Researcher: The target is a transcription elongation factor family protein from Alteromonadales.

Target sequence: MGENMNTRPNIVISCVDMAVIEHHLDETRLPREFLDELEVELARAKIVEPNVMPANVACLNRQVTFKVLETGKVFTKTLTAPDQVDKYDDSLSVFAPLGAALIGLSVGQSIQWKTNRGLQSVEIVHVAS

Starting binder sequence: NNEDLEPNSFAGKLKRSRELLKELYAELTAQEGQGSKKEQKKRKKSLKEIAIYIKDYDEFFAQ

The predicted pose of the binder on its target:
Amino acid sequence: MGENMNTRPNIVISCVDMAVIEHHLDETRLPREFLDELEVELARAKIVEPNVMPANVACLNRQVTFKVLETGKVFTKTLTAPDQVDKYDDSLSVFAPLGAALIGLSVGQSIQWKTNRGLQSVEIVHVAS
Amino acid sequence: NNEDLEPNSFAGKLKRSRELLKELYAELTAQEGQGSKKEQKKRKKSLKEIAIYIKDYDEFFAQ
Repeated sequence: MGENMNTRPNIVISCVDMAVIEHHLDETRLPREFLDELEVELARAKIVEPNVMPANVACLNRQVTFKVLETGKVFTKTLTAPDQVDKYDDSLSVFAPLGAALIGLSVGQSIQWKTNRGLQSVEIVHVAS
Repeated sequence: NNEDLEPNSFAGKLKRSRELLKELYAELTAQEGQGSKKEQKKRKKSLKEIAIYIKDYDEFFAQ
């Protein structure tokens, strides 16, 4: 989360996606600690109606292209609910660590973390629906 | 209730998440065959989900 975690813009989530995610949070058997950061971000999320959801925001059932800035590697994944990972060839569950980090971010936004090998950053470069 | 964690950074949580997933996977694997048929089915689904998340983590973070 870096030093400026409380200065990050609130993520944007549709009310429909929020209901889907909350349903899965209620039923999950994963440890609470595994999903803590996602729950914190959801609690401060800007919730919108689906018809005004910005097109450039990572959300469920959208294909998200992101870049690991330190290596230059680019990935394209479609965010899904945990029970729908078979829906797409390139699915990434919103409960997977990276999926939880990307949900609700806009093109041009990035998230940073420190690893054993130094700082690592992922930037959203494109979102398609 | 541990409310006071130095590694509340996103990086600390990601590393801790992989460790927790591996521990949970081992715990559930050790319970194989135990419980009702309903409990055994739920355990199998959880193991599949956890395996997918570990694979995704390793693909992106390589450790």

Modeller: Every structure and outcome here is predicted; none is measured.

Researcher: Binder Leu14, in helix 1, touches the target's Pro97 and Trp113. Phe60, in helix 2, meets its Phe66, Phe75, Lys77 and Leu98. Any binding benefit from L14Y with F60Y?

Modeller: None, the pair is a predicted liability, and no reliable pose emerges. These largely nonpolar patches may resist extra bulk or a hydroxyl, but either replacement could be responsible.

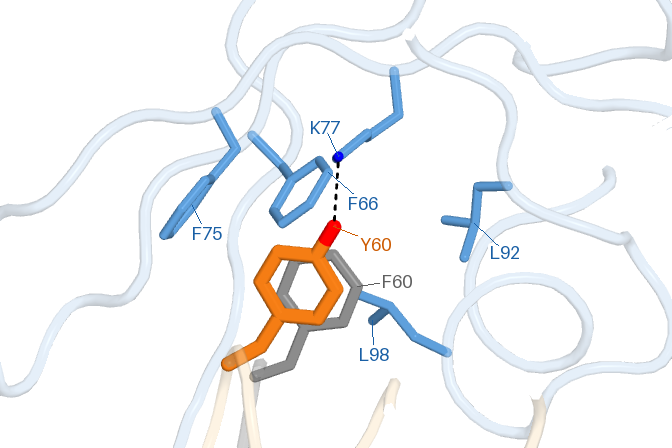
F60Y beside target Phe66, Phe75, Lys77 and Leu98, with the old side chain gray, the new orange and target residues blue. These views use one predicted model apiece and draw its polar contacts as dashes; the text follows the consensus of the predictions, so the two can differ.

Researcher: Ser17, in helix 1, touches target Phe34. Tyr53, in helix 2, lies against target Leu30, Phe34, Phe95 and Ala96 and hydrogen-bonds to Ser93. Do S17Y and Y53R tend to improve or spoil binding?

Modeller: They tend to spoil it in the predictions, leaving the binder's placement uncertain. Arginine may put a charge where a ring fitted, or the new tyrosine may crowd Phe34.

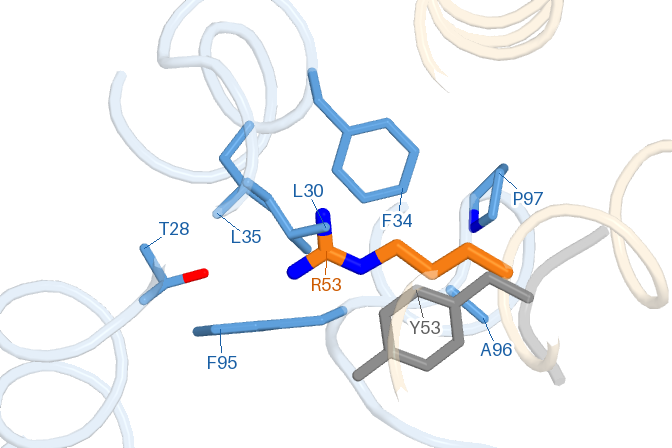
Y53R, laid onto the earlier pose, near target Leu30, Phe34 and Phe95.

Researcher: Ala11, in helix 1, touches target Trp113, and Ser46, in helix 2, grazes target Arg29. Do A11E and S46P improve affinity?

Modeller: No, predicted affinity drops, with no dependable pose. Proline could disrupt the helix, and glutamate could sit poorly against tryptophan.

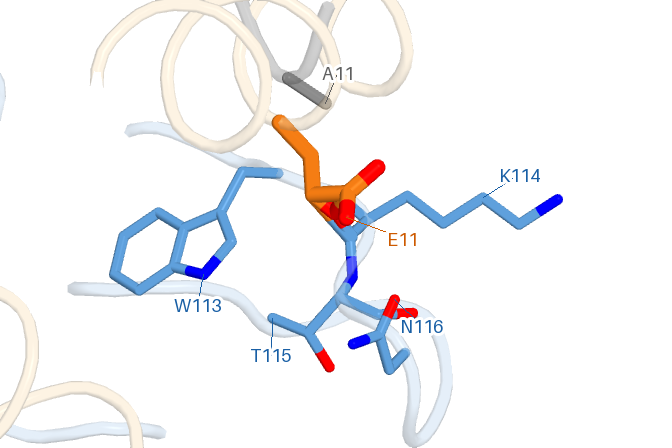
A11E near target Trp113 and Lys114.

Researcher: Glu49, in helix 2, brushes target Leu30, Pro82 and Phe95. Would E49L compromise the binder's hold?

Modeller: Yes, the modelled hold weakens and the pose becomes uncertain. Despite its nonpolar neighbours, this edge position may prefer a polar residue, though the contacts don't show why.

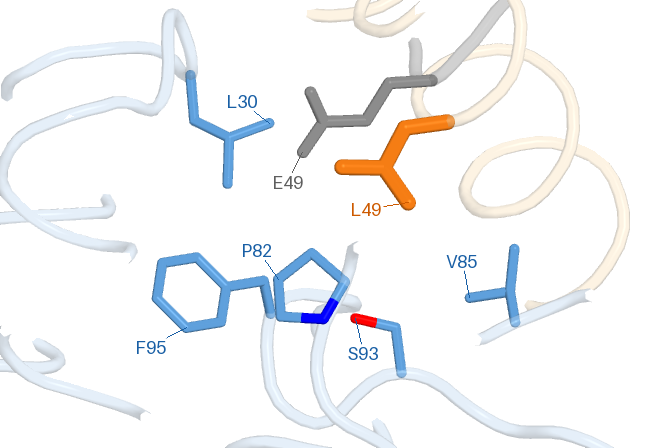
E49L near target Leu30, Pro82 and Phe95.

Researcher: In helix 1, Arg16 forms a salt bridge with target Glu33, which Leu20 also touches. Lys42, in helix 2, meets target Arg29. Are R16K, L20F and K42T bad news for binding?

Modeller: Neither good nor bad, as predicted. Lys16 loses the bridge, Phe20 reaches target Phe34 as well as Glu33, and Thr42 still meets Arg29. Gains and losses may cancel. The starting binder remains the best design so far.

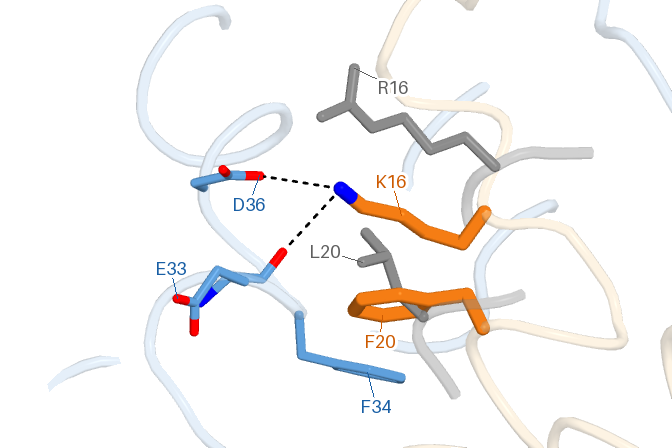
L20F and R16K near target Glu33 and Phe34, with the old binder laid onto the new pose.

Researcher: Ile54, in helix 2, has no lasting target contact. Does I54L weaken or strengthen the grip?

Modeller: Neither; the computed grip is essentially unchanged. Leucine also stays clear of the target, and the contacts that come and go elsewhere apparently balance.

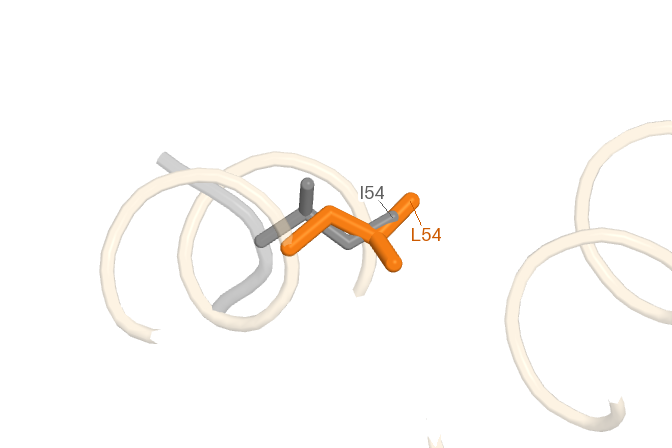
I54L, with no target residue close enough to draw.

Researcher: Leu24, in helix 1, rests against target Leu30 and Pro31. Any binding benefit from L24E?

Modeller: Yes, a large predicted benefit, making this the best design so far. Glu24 keeps only Pro31, and the pose shifts. Binder Phe10 gains target Leu38 and Glu41, and Leu20 gains Pro31, while Ala11 leaves Trp113 and Leu21 leaves Phe34. The reseating probably helps, and an acid may suit the neighbourhood of target Arg29.

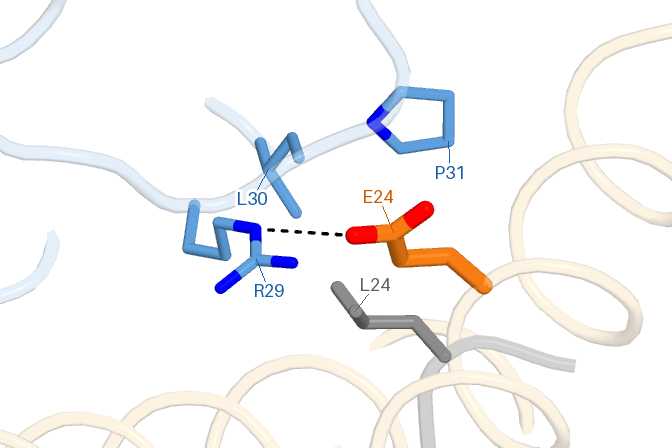
L24E beside target Arg29, Leu30 and Pro31.

Researcher: Pro7, in the binder's opening loop, touches target Gln112. Does P7L tend to improve or spoil binding?

Modeller: It seems to do neither in the predictions. Leucine loses the contact, which suggests it contributes little. Pro7 stays.

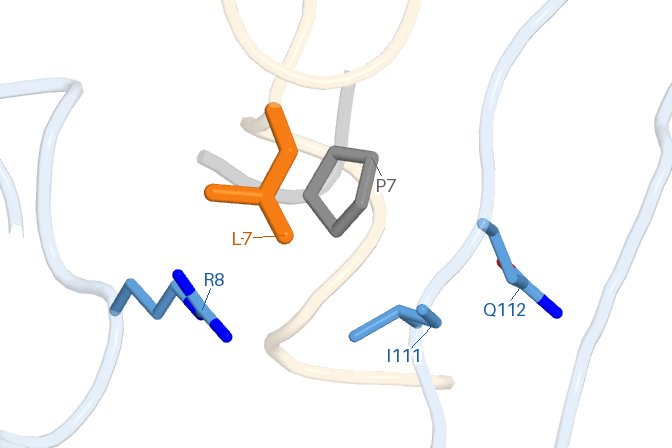
P7L near target Arg8, Ile111 and Gln112.

Researcher: Lys15, in helix 1, touches target Lys114. Gln31 in that helix and Ile52 in helix 2 have no stable target partners. Do K15D, Q31E and I52K improve affinity?

Modeller: Yes, predicted affinity improves, and all are carried forward. Asp15 meets target Thr115, Glu31 forms a salt bridge with Arg29, and Lys52 lies against Val85 and hydrogen-bonds to the Ser91 backbone. Removing a positive charge beside Lys114 may help too, but the credit can't be divided.

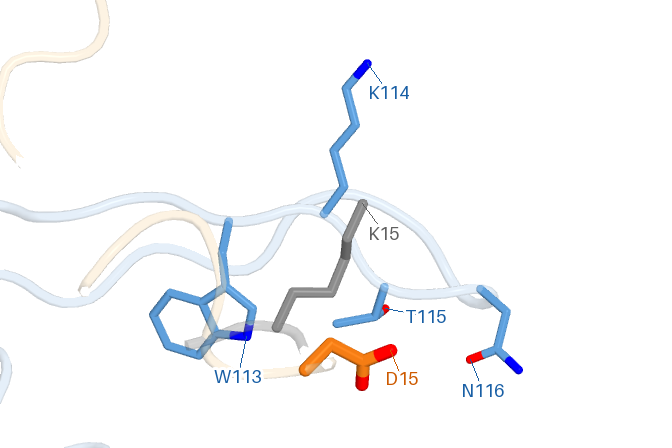
K15D beside target Lys114 and Thr115.

Researcher: In helix 1, Gly12 skims target Gln112 and Trp113, and Arg16 pairs with target Glu33. Glu49 now grazes target Thr28 and Pro82. Would G12Q, R16Q and E49V compromise the hold?

Modeller: Yes, the expected hold is far weaker. Gln12 only brushes Trp113, Gln16 and Val49 lose their contacts, and binder Lys52 leaves target Val85. Losing the Arg16 bridge was tolerated earlier, so crowding at position 12 or another nonpolar residue at 49 may matter more.

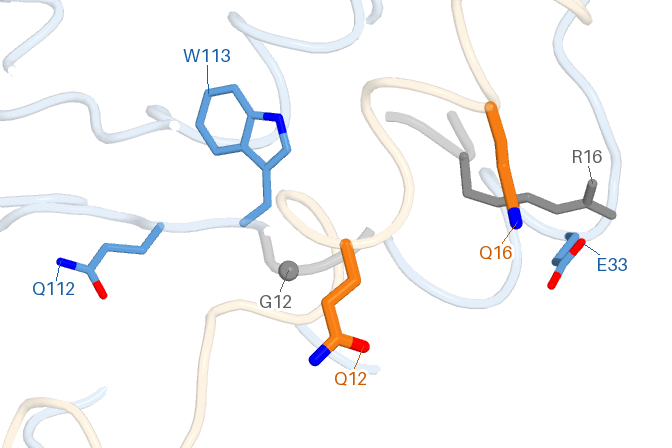
G12Q and R16Q with target Glu33, Gln112 and Trp113.

Researcher: Along helix 2, Lys42 grazes target Glu27, Lys52 holds target Val85 and Ser91, and Phe60 sits in its patch, now including target Leu92. Are K42G, K52W and F60Y bad news?

Modeller: Yes, very bad news for predicted binding. Gly42 loses contact, and Trp52 merely skims Ser91, without the hydrogen bond. Tyr60 keeps the same neighbours, though its hydroxyl may be unwelcome. Glycine could also loosen the helix; no single cause is isolated.

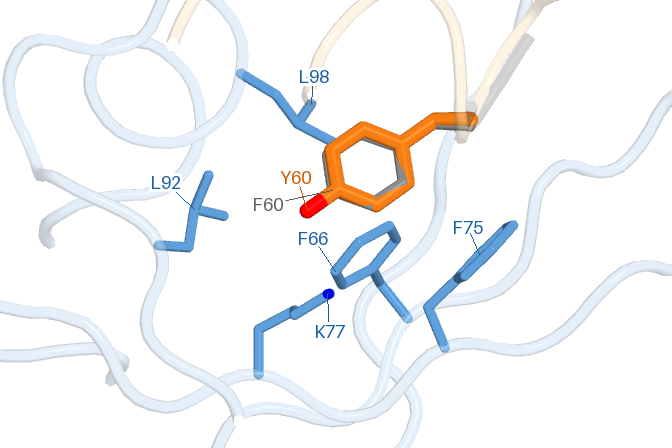
F60Y among target Phe66, Phe75, Lys77, Leu92 and Leu98.

Researcher: Asp15 touches target Thr115, and Ile50, in helix 2, meets target Leu30. Do D15E and I50A weaken or strengthen the grip?

Modeller: They weaken the modelled grip. Glu15 keeps Thr115, while Ala50 falls short of Leu30, so lost nonpolar packing is the likelier cause.

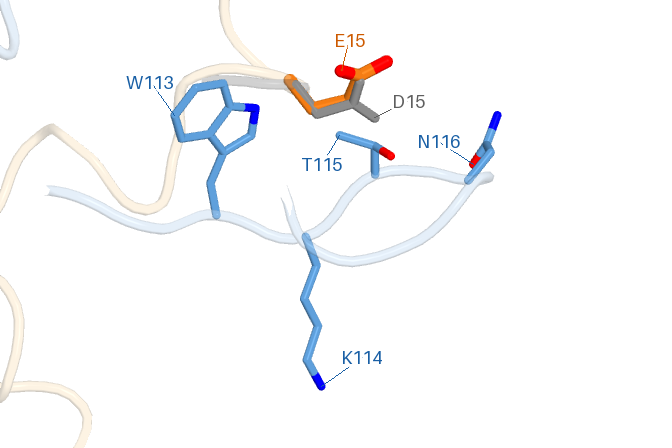
D15E near target Lys114 and Thr115.

Researcher: Ser17 now touches target Phe34 and Pro97, while its neighbour Arg18 has no regular target contact. Any binding benefit from S17I with R18Y?

Modeller: Yes, a predicted benefit, and this candidate becomes the best design so far. Ile17 keeps both partners, Tyr18 stays off the target, and binder Leu21 regains Phe34 as Leu20 loses it. Isoleucine plausibly suits this nonpolar spot better than serine, though Tyr18 may contribute indirectly.

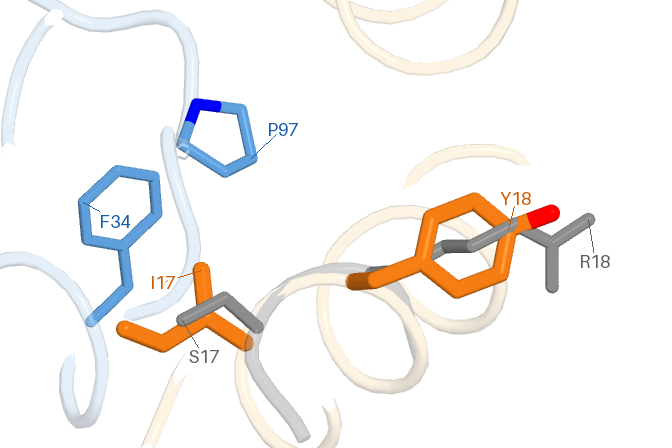
S17I and R18Y with target Phe34 and Pro97.

Researcher: Glu31 has its salt bridge with target Arg29. Does E31D tend to improve or spoil binding?

Modeller: Neither, by prediction. The shorter aspartate loses the bridge, which therefore seems dispensable. Glu31 stays.

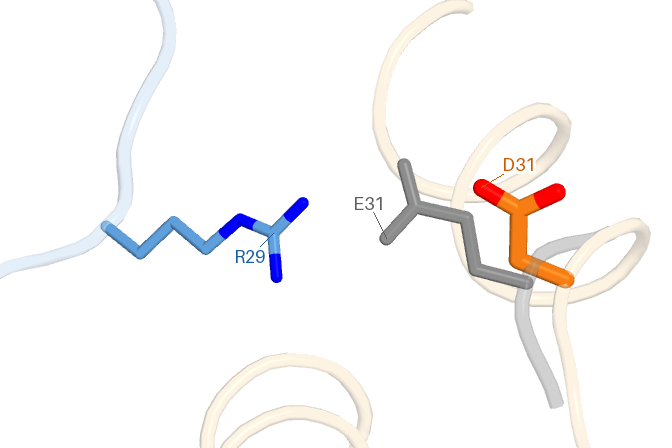
E31D near target Arg29.

Researcher: Glu3, in the opening loop, brushes target Asn6. Phe10, in helix 1, contacts target Phe34, Glu37, Leu38, Glu41, Ala100 and Ala101, and Ile17 meets Phe34 and Pro97. Do E3D, F10Y and I17S improve affinity?

Modeller: No, computed affinity drops. Asp3 loses contact, and Tyr10 and binder Leu21 both leave Phe34. Ser17 keeps its partners but offers less nonpolar surface. Poorer coverage of Phe34 may explain the result, though the replacements can't be separated.

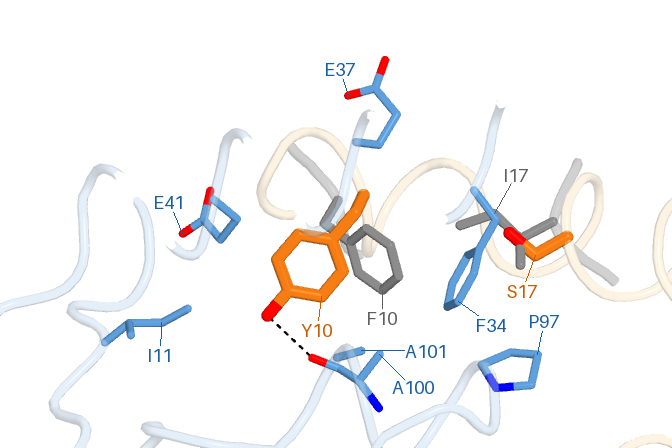
F10Y and I17S near target Phe34, Glu37, Pro97 and Ala101.

Researcher: Lys42 grazes target Glu27. Glu59, in helix 2, touches target Phe75 and forms a salt bridge with Lys77, while Gln63, at the binder's tail, skims target Arg117. Would K42R, E59N and Q63E compromise the hold?

Modeller: Unlikely; the predicted hold stays about the same. Arg42 brushes Glu27 and Thr28, Asn59 keeps only a faint contact with Phe75, and Glu63 skims target Lys73 and Arg117. That new acid might offset the lost bridge. None is kept.

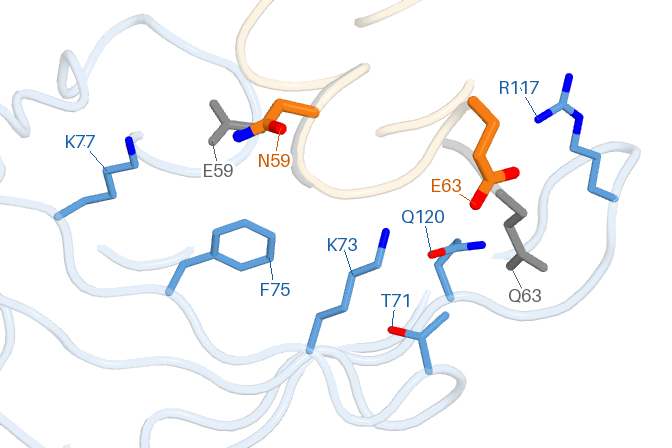
E59N and Q63E near target Lys73, Phe75, Lys77 and Arg117.

Researcher: Leu20 touches target Pro31 and Glu33. Glu24 meets Pro31 and now forms a salt bridge with target Arg29. Are L20Y and E24W bad news?

Modeller: Yes, bad news for predicted binding. Tyr20 keeps only Pro31. Trp24 also touches Pro31 but trades the bridge for a hydrogen bond to Arg29's backbone. Binder Leu21 and Tyr57 lose target Phe34 and Pro97, respectively. Lost charge pairing or added bulk could be responsible.

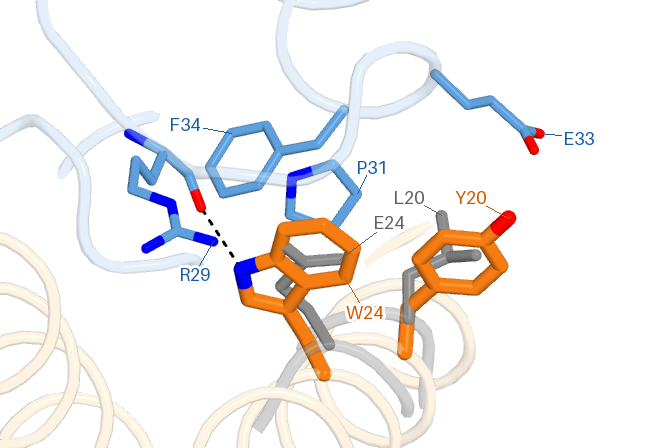
E24W and L20Y near target Arg29, Pro31 and Glu33.

Researcher: Which design is best overall?

Modeller: The one carrying K15D, S17I, R18Y, L24E, Q31E and I52K. It has a confidently modelled interface and is predicted to bind far better than the start.

Its sequence is: NNEDLEPNSFAGKLDRIYELLKEEYAELTAEEGQGSKKEQKKRKKSLKEIAKYIKDYDEFFAQ

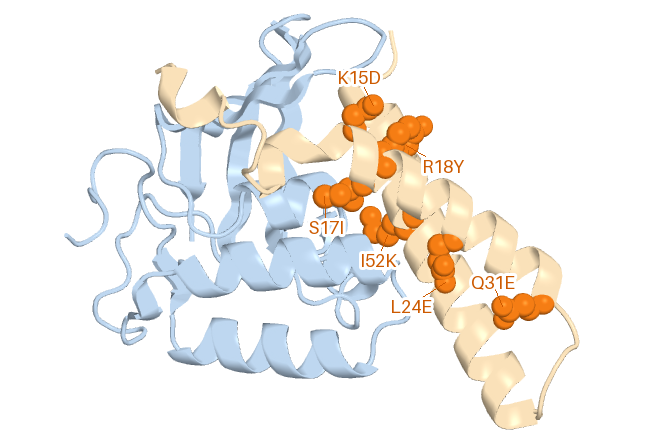
The final complex, target pale blue and binder pale orange, with side chains that differ from the start as orange spheres.

Researcher: What does this target want from a binder?

Modeller: The predictions favor broad nonpolar coverage with polar edges. On helix 1, Phe10, Leu14, Ile17 and Leu21 cover the target surface around Phe34, Pro97, Ala101 and Trp113. On helix 2, Ile50 and Tyr53 meet target Leu30, with Tyr53 hydrogen-bonding to Ser93. Tyr57 hydrogen-bonds to target Trp113, and Phe60 and Phe61 supply aromatic rings around Leu98.

At the edges, the clearest preference is glutamate at binder position 24, near target Arg29. An acid at 15 and a lysine at 52 also look favorable, though they arrived together. The salt bridges from binder positions 16, 31 and 59 appear less essential.

The predictions argue against leucine at 49. They also caution against tyrosine at 10, 14 or 60, arginine at 53, alanine at 50, tryptophan at 24 or 52, larger residues at 11 or 12, and proline or glycine within helix 2, although each of these appears only alongside other replacements.